# Fitting a helical minibinder to uteroglobin

A surface that mixes hydrocarbon side chains with polar and charged groups poses a double problem: a binder must cover the nonpolar parts closely without stranding polar groups away from water. The target here, uteroglobin from a laurasiatherian mammal, presented such a surface, largely on helices, to a 70-residue minibinder.

Target sequence: MRLFLSVLLVTLALCCSKANGITCPALVTEVEKFLFLSMPAYKATLQILYDPPQEIIVAKMTVKACTDQMSFENKMLISSTLAKAMENCK

Starting binder: MSELVKIFEKALEELIETSPNNFTAEDVEGMGAIIYHVMISESGGEDPKKLLKFAKKLAKKFLKKLKKKQ

Here is the predicted structure of the unmutated complex.
Amino acid sequence: MRLFLSVLLVTLALCCSKANGITCPALVTEVEKFLFLSMPAYKATLQILYDPPQEIIVAKMTVKACTDQMSFENKMLISSTLAKAMENCK
Amino acid sequence: MSELVKIFEKALEELIETSPNNFTAEDVEGMGAIIYHVMISESGGEDPKKLLKFAKKLAKKFLKKLKKKQ
Repeated sequence: MRLFLSVLLVTLALCCSKANGITCPALVTEVEKFLFLSMPAYKATLQILYDPPQEIIVAKMTVKACTDQMSFENKMLISSTLAKAMENCK
Repeated sequence: MSELVKIFEKALEELIETSPNNFTAEDVEGMGAIIYHVMISESGGEDPKKLLKFAKKLAKKFLKKLKKKQ
């Protein structure tokens, strides 16, 4: 059946596309907002951009307390390292 | 876990290996928090307690690596 072969080829093409389709600029920006915005500014950003469930807001704000203990220098070192690791995305 | 989380984990391990004297235990805890943030964002918040346990285990792994390199 030629239809089966056509479906297989489309499926393979989709799998190959998905393997290369990591979205990087938005994720890097999200980590930078998480690291560098103040607690009130970050919370407002989440509410305005995403309006997520309250459980998500609480979870993200809770762990931001840990990253806010880091020095600005180390936040910069970590963020630039992660941004460089994501350069494979196009 | 996703490919993005694995990429971040590897990048942070390499950072600890190359610059161990830059970081404290608090910084390593912050690295775990970054991983948790990414996992929550990717999953849409589907089981935050399970993801927190994983992030804590990862932070402990980073801490062991830090102490080994110092």

All structures and binding outcomes were computational predictions, and none was measured. Each candidate was made from the best design so far, called the parent. Mutations always refer to the binder.

1. A11L enlarged Ala11 in the binder's first helix, which only grazed target Thr81, Leu82 and Ala85. Applied to the parent, it was predicted to be binding-neutral and was not kept. Leucine lay against target Thr81, Lys84 and Ala85, but neighboring binder residues lost contacts with target Leu27 and Leu82 while gaining others, suggesting an even exchange.

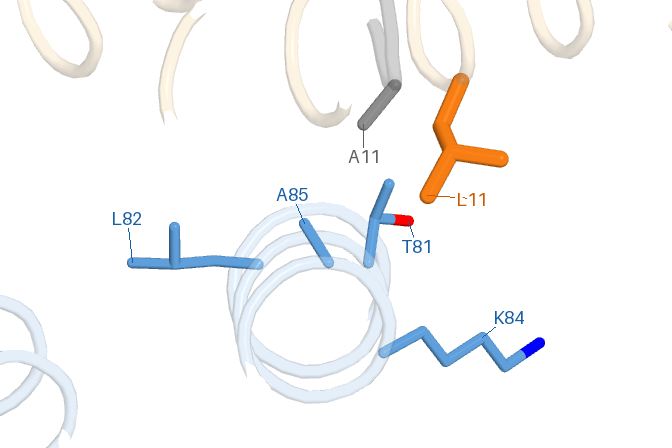
A11L beside target Thr81, Leu82, Lys84 and Ala85, with the old side chain gray, the new one orange and target residues blue. In every panel, a dashed line is a polar contact in that particular model; the text counts only contacts that most of the models share.

2. A11R put a long, charged side chain at the same lightly engaged position. The variant showed essentially unchanged predicted binding and was set aside. Arginine rested on target Thr81 and Ala85, and the helix again traded contacts, apparently without net benefit.

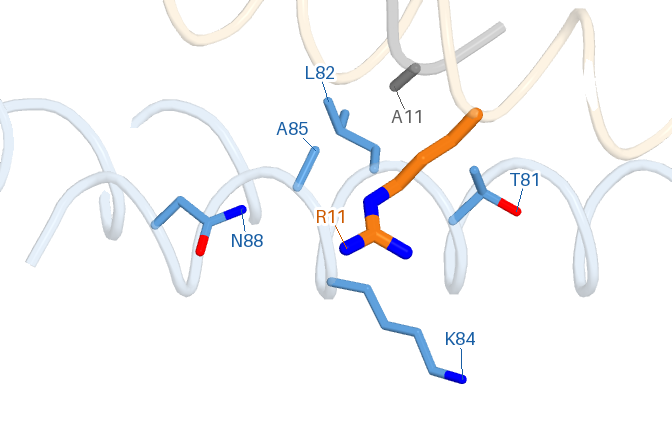
A11R near target Thr81, Lys84, Ala85 and Asn88.

3. F23L and G45M altered two binder loops: Phe23 had covered target Asn74, Leu77 and Ile78, while Gly45 scarcely reached target Ile56. Modelled in complex, the variant seemed no different as a binder, and the parent stood. Leucine made only faint contact, whereas methionine met target Glu55, Ile56 and Ala59. A loss in one loop may have cancelled a gain in the other.

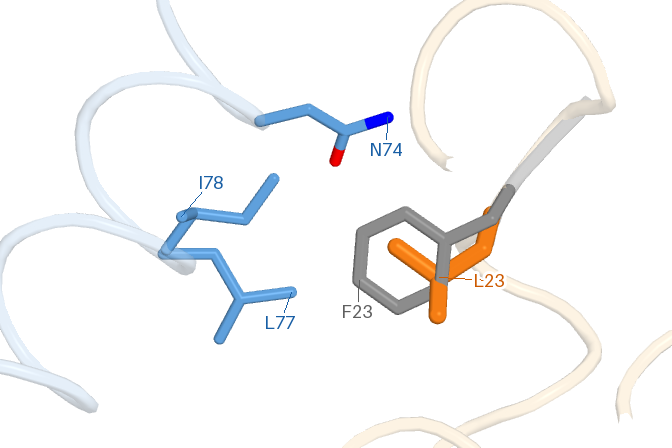
F23L beside target Asn74, Leu77 and Ile78.

4. I34F and G44Y introduced rings at second-helix Ile34, which touched target Leu35, and at loop Gly44, which had no steady partner. Together they were predicted to disfavor binding strongly and were discarded. The phenylalanine reached target Val31, Phe34 and Leu82, the tyrosine met target Ile56, and binder His37 lost target Val31. Crowding was plausible, but neither mutation was tested alone.

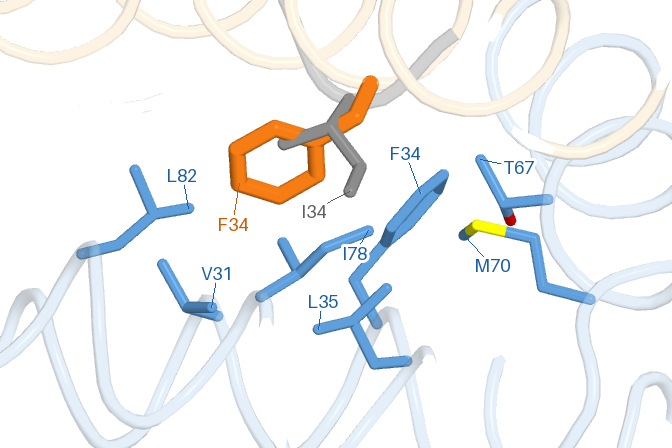
I34F among target Val31, Phe34, Leu35 and Leu82.

5. G30D added a carboxylate where second-helix Gly30 brushed target Cys66, Thr67 and Met70. The variant showed poorer predicted binding and was dropped. Aspartate pressed against all three, probably shedding water without finding a positive charge in compensation.

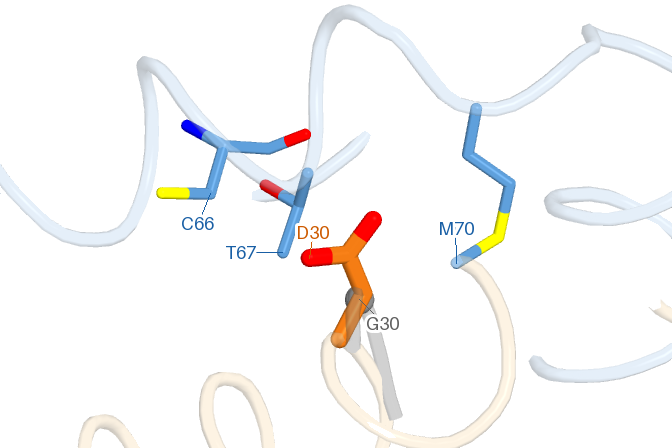
G30D facing target Cys66, Thr67 and Met70.

6. A11P replaced the binder alanine lying near target Thr81, Leu82 and Ala85. The modelled variant seemed a weaker binder and was rejected. Proline contacted target Ala85, but it lacks a backbone amide hydrogen and probably disturbed the first helix, unlike the leucine and arginine tolerated here.

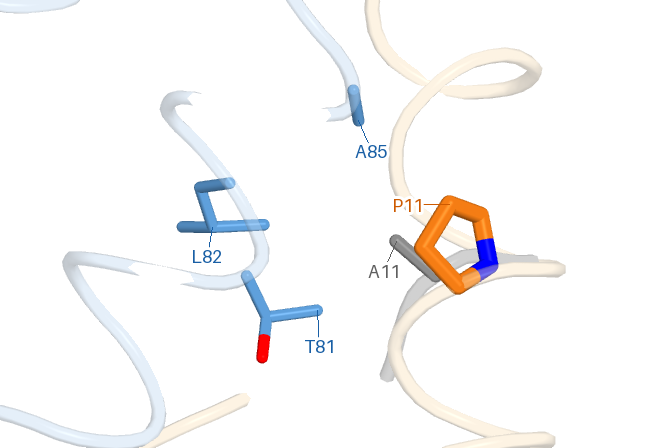
A11P beside target Thr81, Leu82 and Ala85.

7. F23H exchanged the binder ring resting on target Asn74, Leu77 and Ile78 for a smaller, more polar one. It was predicted to disfavor binding, so phenylalanine stayed. Histidine only skimmed target Asn74 and Leu77, suggesting a cost in nonpolar coverage. Leucine had also loosened these contacts, but was more hydrophobic and had been accompanied by G45M.

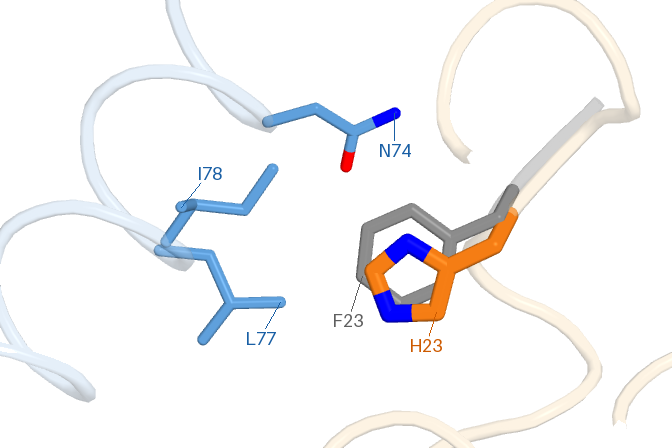
F23H beside target Asn74, Leu77 and Ile78.

8. M31K and I40A changed the second helix, where Met31 contacted target Ile78 and Ile40 contacted target Ile56 and Lys60. The variant showed far poorer predicted binding and was discarded. No reliable bound arrangement emerged. Charge beside a hydrophobic patch, the loss of isoleucine's bulk, or both could have been responsible.

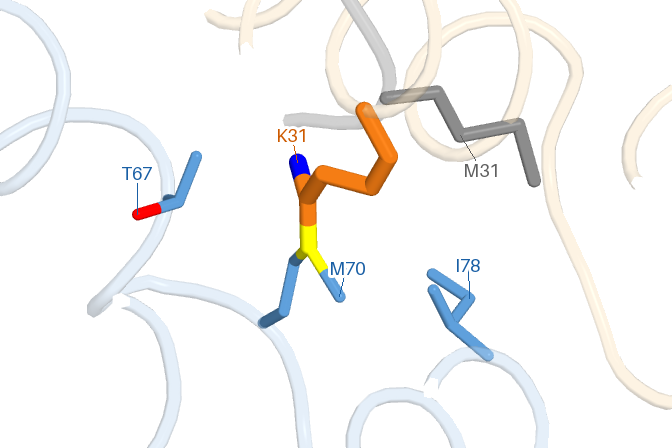
M31K with target Thr67, Met70 and Ile78.

9. F8M and I34F replaced binder Phe8, which lay on target Leu27, Leu82 and Met86, and binder Ile34, next to target Leu35. In the model this seemed a much weaker binder, and it was dropped. Methionine retained only target Leu82, the new ring met target Val31, Phe34 and Leu82, and the binder shifted, losing contacts elsewhere. Two large setbacks involving I34F cast suspicion on that ring without isolating it.

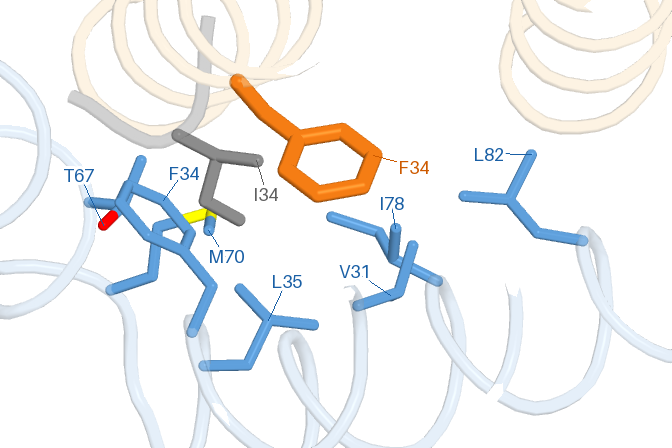
I34F with target Val31, Phe34, Leu35 and Leu82.

10. L15I moved the branch point of first-helix Leu15, which touched target Leu77, Ile78 and Thr81. The mutation was computed to be binding-neutral and was not adopted. Isoleucine preserved the contacts with target Ile78 and Thr81, which apparently sufficed.

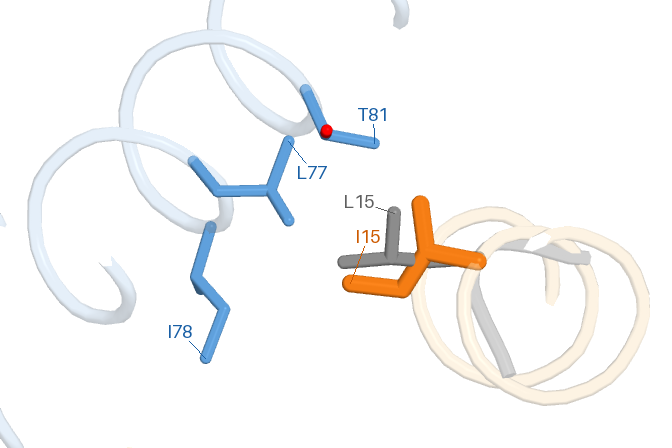
L15I against target Leu77, Ile78 and Thr81.

11. L12Y and D27A changed binder Leu12, in contact with target Leu82, and binder Asp27, which lay against target Met70 and hydrogen-bonded to target Asn74. The variant showed much poorer predicted binding and was rejected. Tyrosine bonded to target Thr81, alanine hardly reached the surface, and binder Leu15 lost target Leu77 and Ile78. Either the missing bond to target Asn74 or disturbed first-helix packing could have mattered.

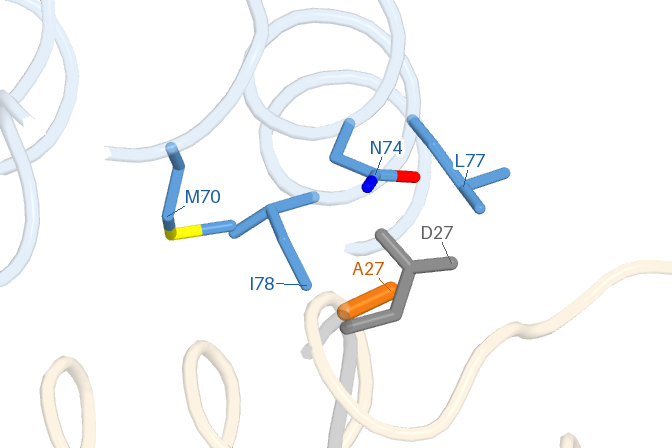
D27A near target Met70, Asn74, Leu77 and Ile78, with the old binder laid onto the new pose.

12. D27Q and H37Y altered the same aspartate and second-helix His37, which sat against target Val31, Phe34 and Lys60. When modelled, the variant seemed a far weaker binder and was set aside. It could not be placed with confidence, so contacts offered no explanation. Tyrosine may have been too bulky, or glutamine poorly matched to target Asn74.

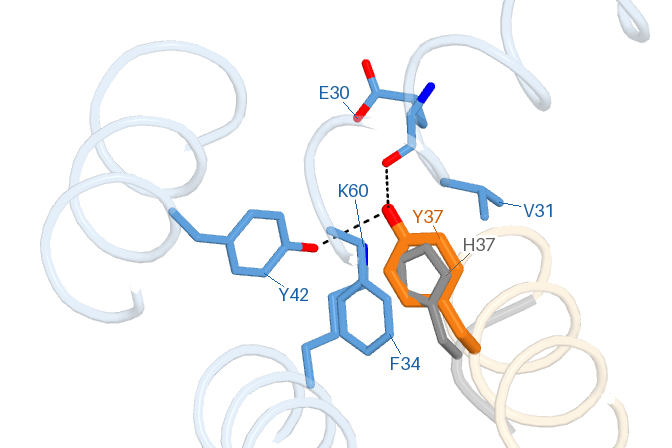
H37Y with target Glu30, Val31, Phe34, Tyr42 and Lys60.

13. P48L replaced third-helix Pro48, which contacted target Glu55. Applied to the parent, it was predicted to favor binding, and this candidate became the new parent. Leucine kept that contact and extended to target Ile56 and Ala59. Covering this nonpolar patch was the likely benefit, although removing proline may also have helped the helix.

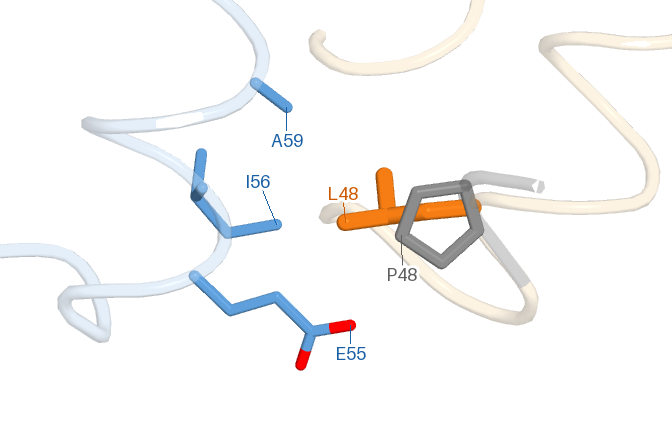
P48L beside target Glu55, Ile56 and Ala59.

14. L12A shortened the binder leucine that leaned on target Leu82. The variant showed poorer computed binding and was dropped. Alanine had no persistent contact, and binder Phe8 exchanged target Leu27 and Met86 for Ile78. The leucine probably both covered the target and supported its neighbor's position.

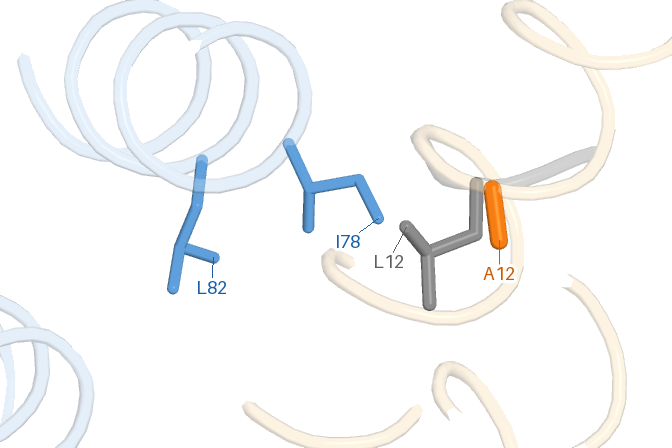
L12A near target Ile78 and Leu82.

15. L15P and G45F changed binder Leu15, then resting on target Ile78 and Thr81, and binder Gly45, at the edge of target Ile56. The modelled variant seemed a much weaker binder and was discarded. Its placement on the target was uncertain. Disruption of the first helix by proline was a reasonable suspicion, though the added ring could not be excluded.

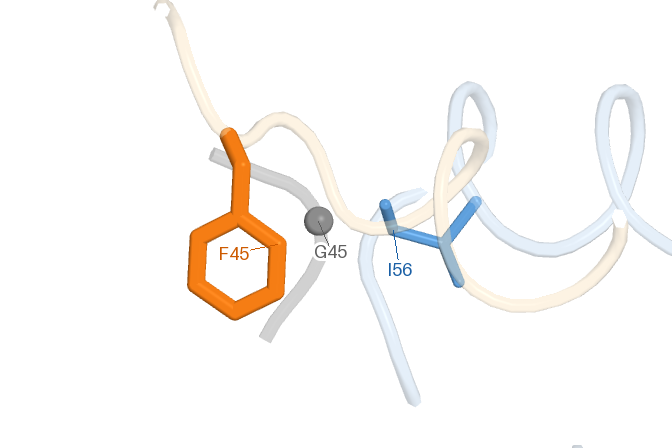
G45F near target Ile56, with the variant laid onto the earlier design's pose.

16. E26Q and H37N put amides in the second helix, where Glu26 had grazed target Gln69 and His37 had contacted target Val31, Phe34 and Lys60. The pair was predicted to favor binding and joined P48L in the parent. Glutamine hydrogen-bonded to target Gln69, and asparagine to target Glu30, Tyr42 and Lys60, while binder Ile34 gained target Val31 and Phe34. Better polar pairing or closer packing could explain the gain, which could not be assigned to either mutation.

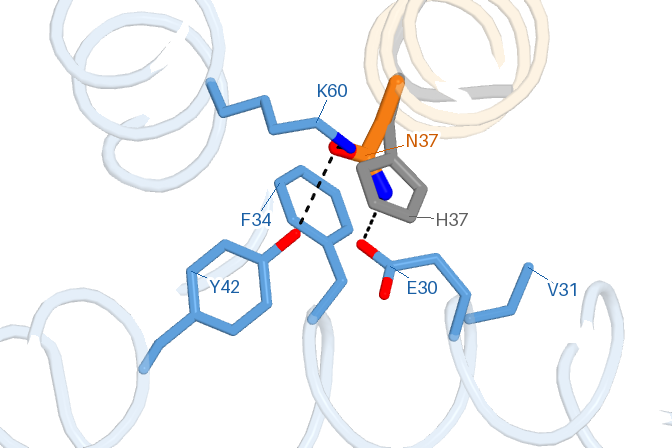
H37N among target Glu30, Val31, Phe34, Tyr42 and Lys60.

17. N37V removed the binder amide that bonded to target Glu30, Tyr42 and Lys60. The variant showed about the same predicted binding, and asparagine was retained. Valine fitted against target Glu30, Phe34 and Lys60. The side-chain hydrogen bonds thus appeared replaceable, and compact size may have mattered more than polarity.

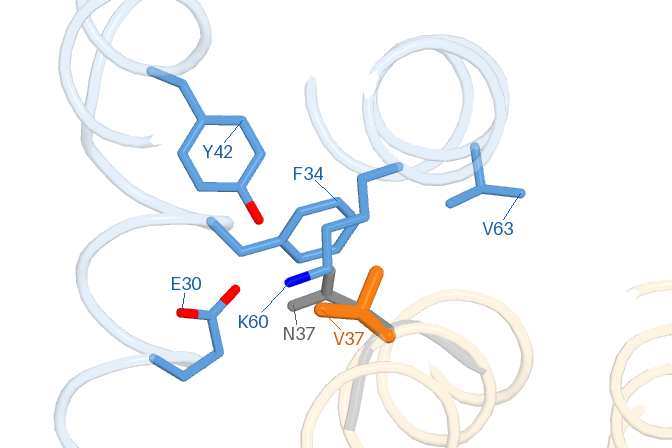
N37V among target Glu30, Phe34, Tyr42, Lys60 and Val63.

18. A33Y enlarged second-helix Ala33, which touched target Val63. Modelled in complex, it seemed no different as a binder and was not kept. Tyrosine reached target Cys66 as well, while binder Ile34 gained target Ile78 and binder Phe8 lost target Val31. There was apparently room for a ring but little reward.

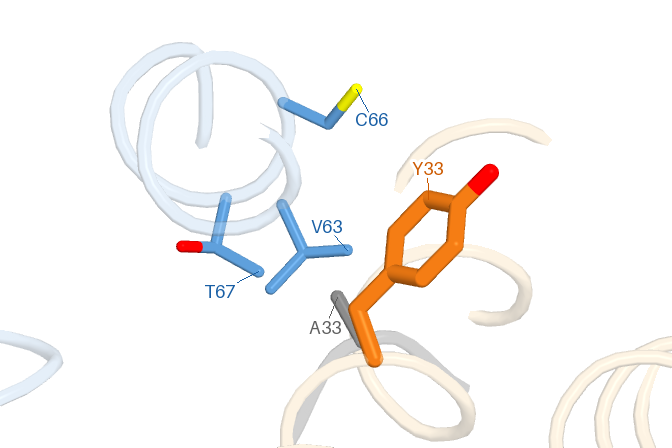
A33Y beside target Val63, Cys66 and Thr67.

19. F8I and S41T introduced branched side chains at binder Phe8, then against target Val31, Leu82 and Met86, and binder Ser41, hydrogen-bonded to target Lys60. Applied to the parent, they were predicted to favor binding, and both were kept. Isoleucine held target Leu82 and Met86, threonine preserved the hydrogen bond, and binder Asn37 gained packing against target Lys60. A snugger fit was plausible, but the two contributions were not separated.

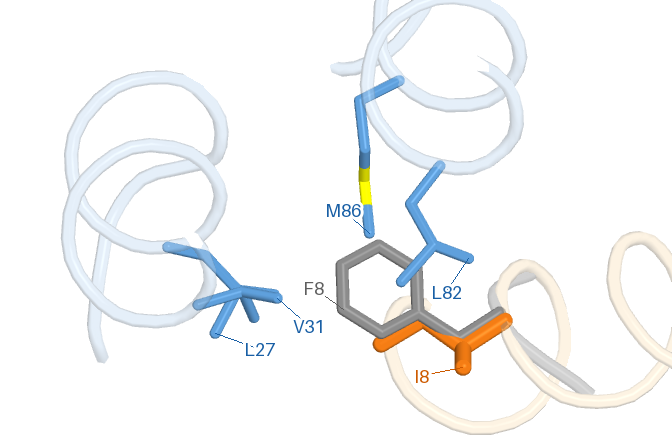
F8I near target Leu27, Val31, Leu82 and Met86.

The best design overall was candidate 19, carrying F8I, E26Q, H37N, S41T and P48L. It was predicted to bind far better than the starting design, with a confidently modelled interface.

Final binder: MSELVKIIEKALEELIETSPNNFTAQDVEGMGAIIYNVMITESGGEDLKKLLKFAKKLAKKFLKKLKKKQ

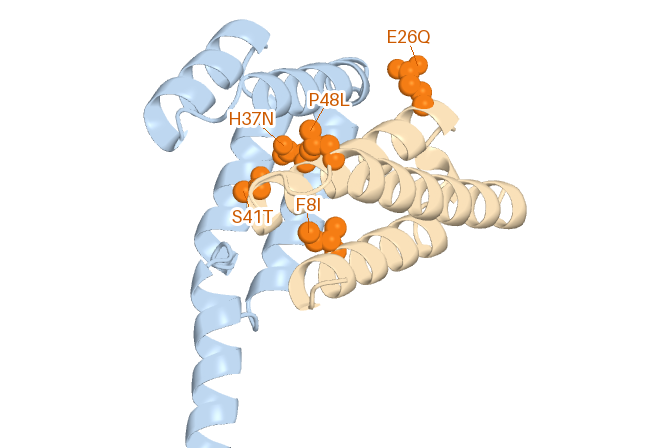
The final complex, with the target pale blue, the binder pale orange and side chains that differ from the start as orange spheres.

The predictions favored a binder that covered the target's nonpolar patches with well-fitted hydrophobic side chains. Binder Ile8, Leu12 and Leu15, together with Phe23 and Met31, covered the target stretch from Leu77 to Met86. Binder Ile34 met target Val31, Phe34 and Leu35, while binder Ile40 and Leu48 converged on target Ile56. Leucine at position 48 was the only improvement isolated by a single mutation.

The favored polar partners were binder Gln26 for target Gln69, binder Asp27 for target Asn74, and a hydroxyl at binder position 41 for target Lys60. Binder position 37 suited a compact residue, either asparagine or valine, and extra bulk at positions 11 and 33 earned no clear gain. The predictions argued against proline within the first helix, aspartate at 30, histidine at 23 and alanine at 12. Less certainly, because the evidence came from paired mutations, they also discouraged large rings at 34 and 37, lysine at 31, alanine at 40 and replacement of Asp27.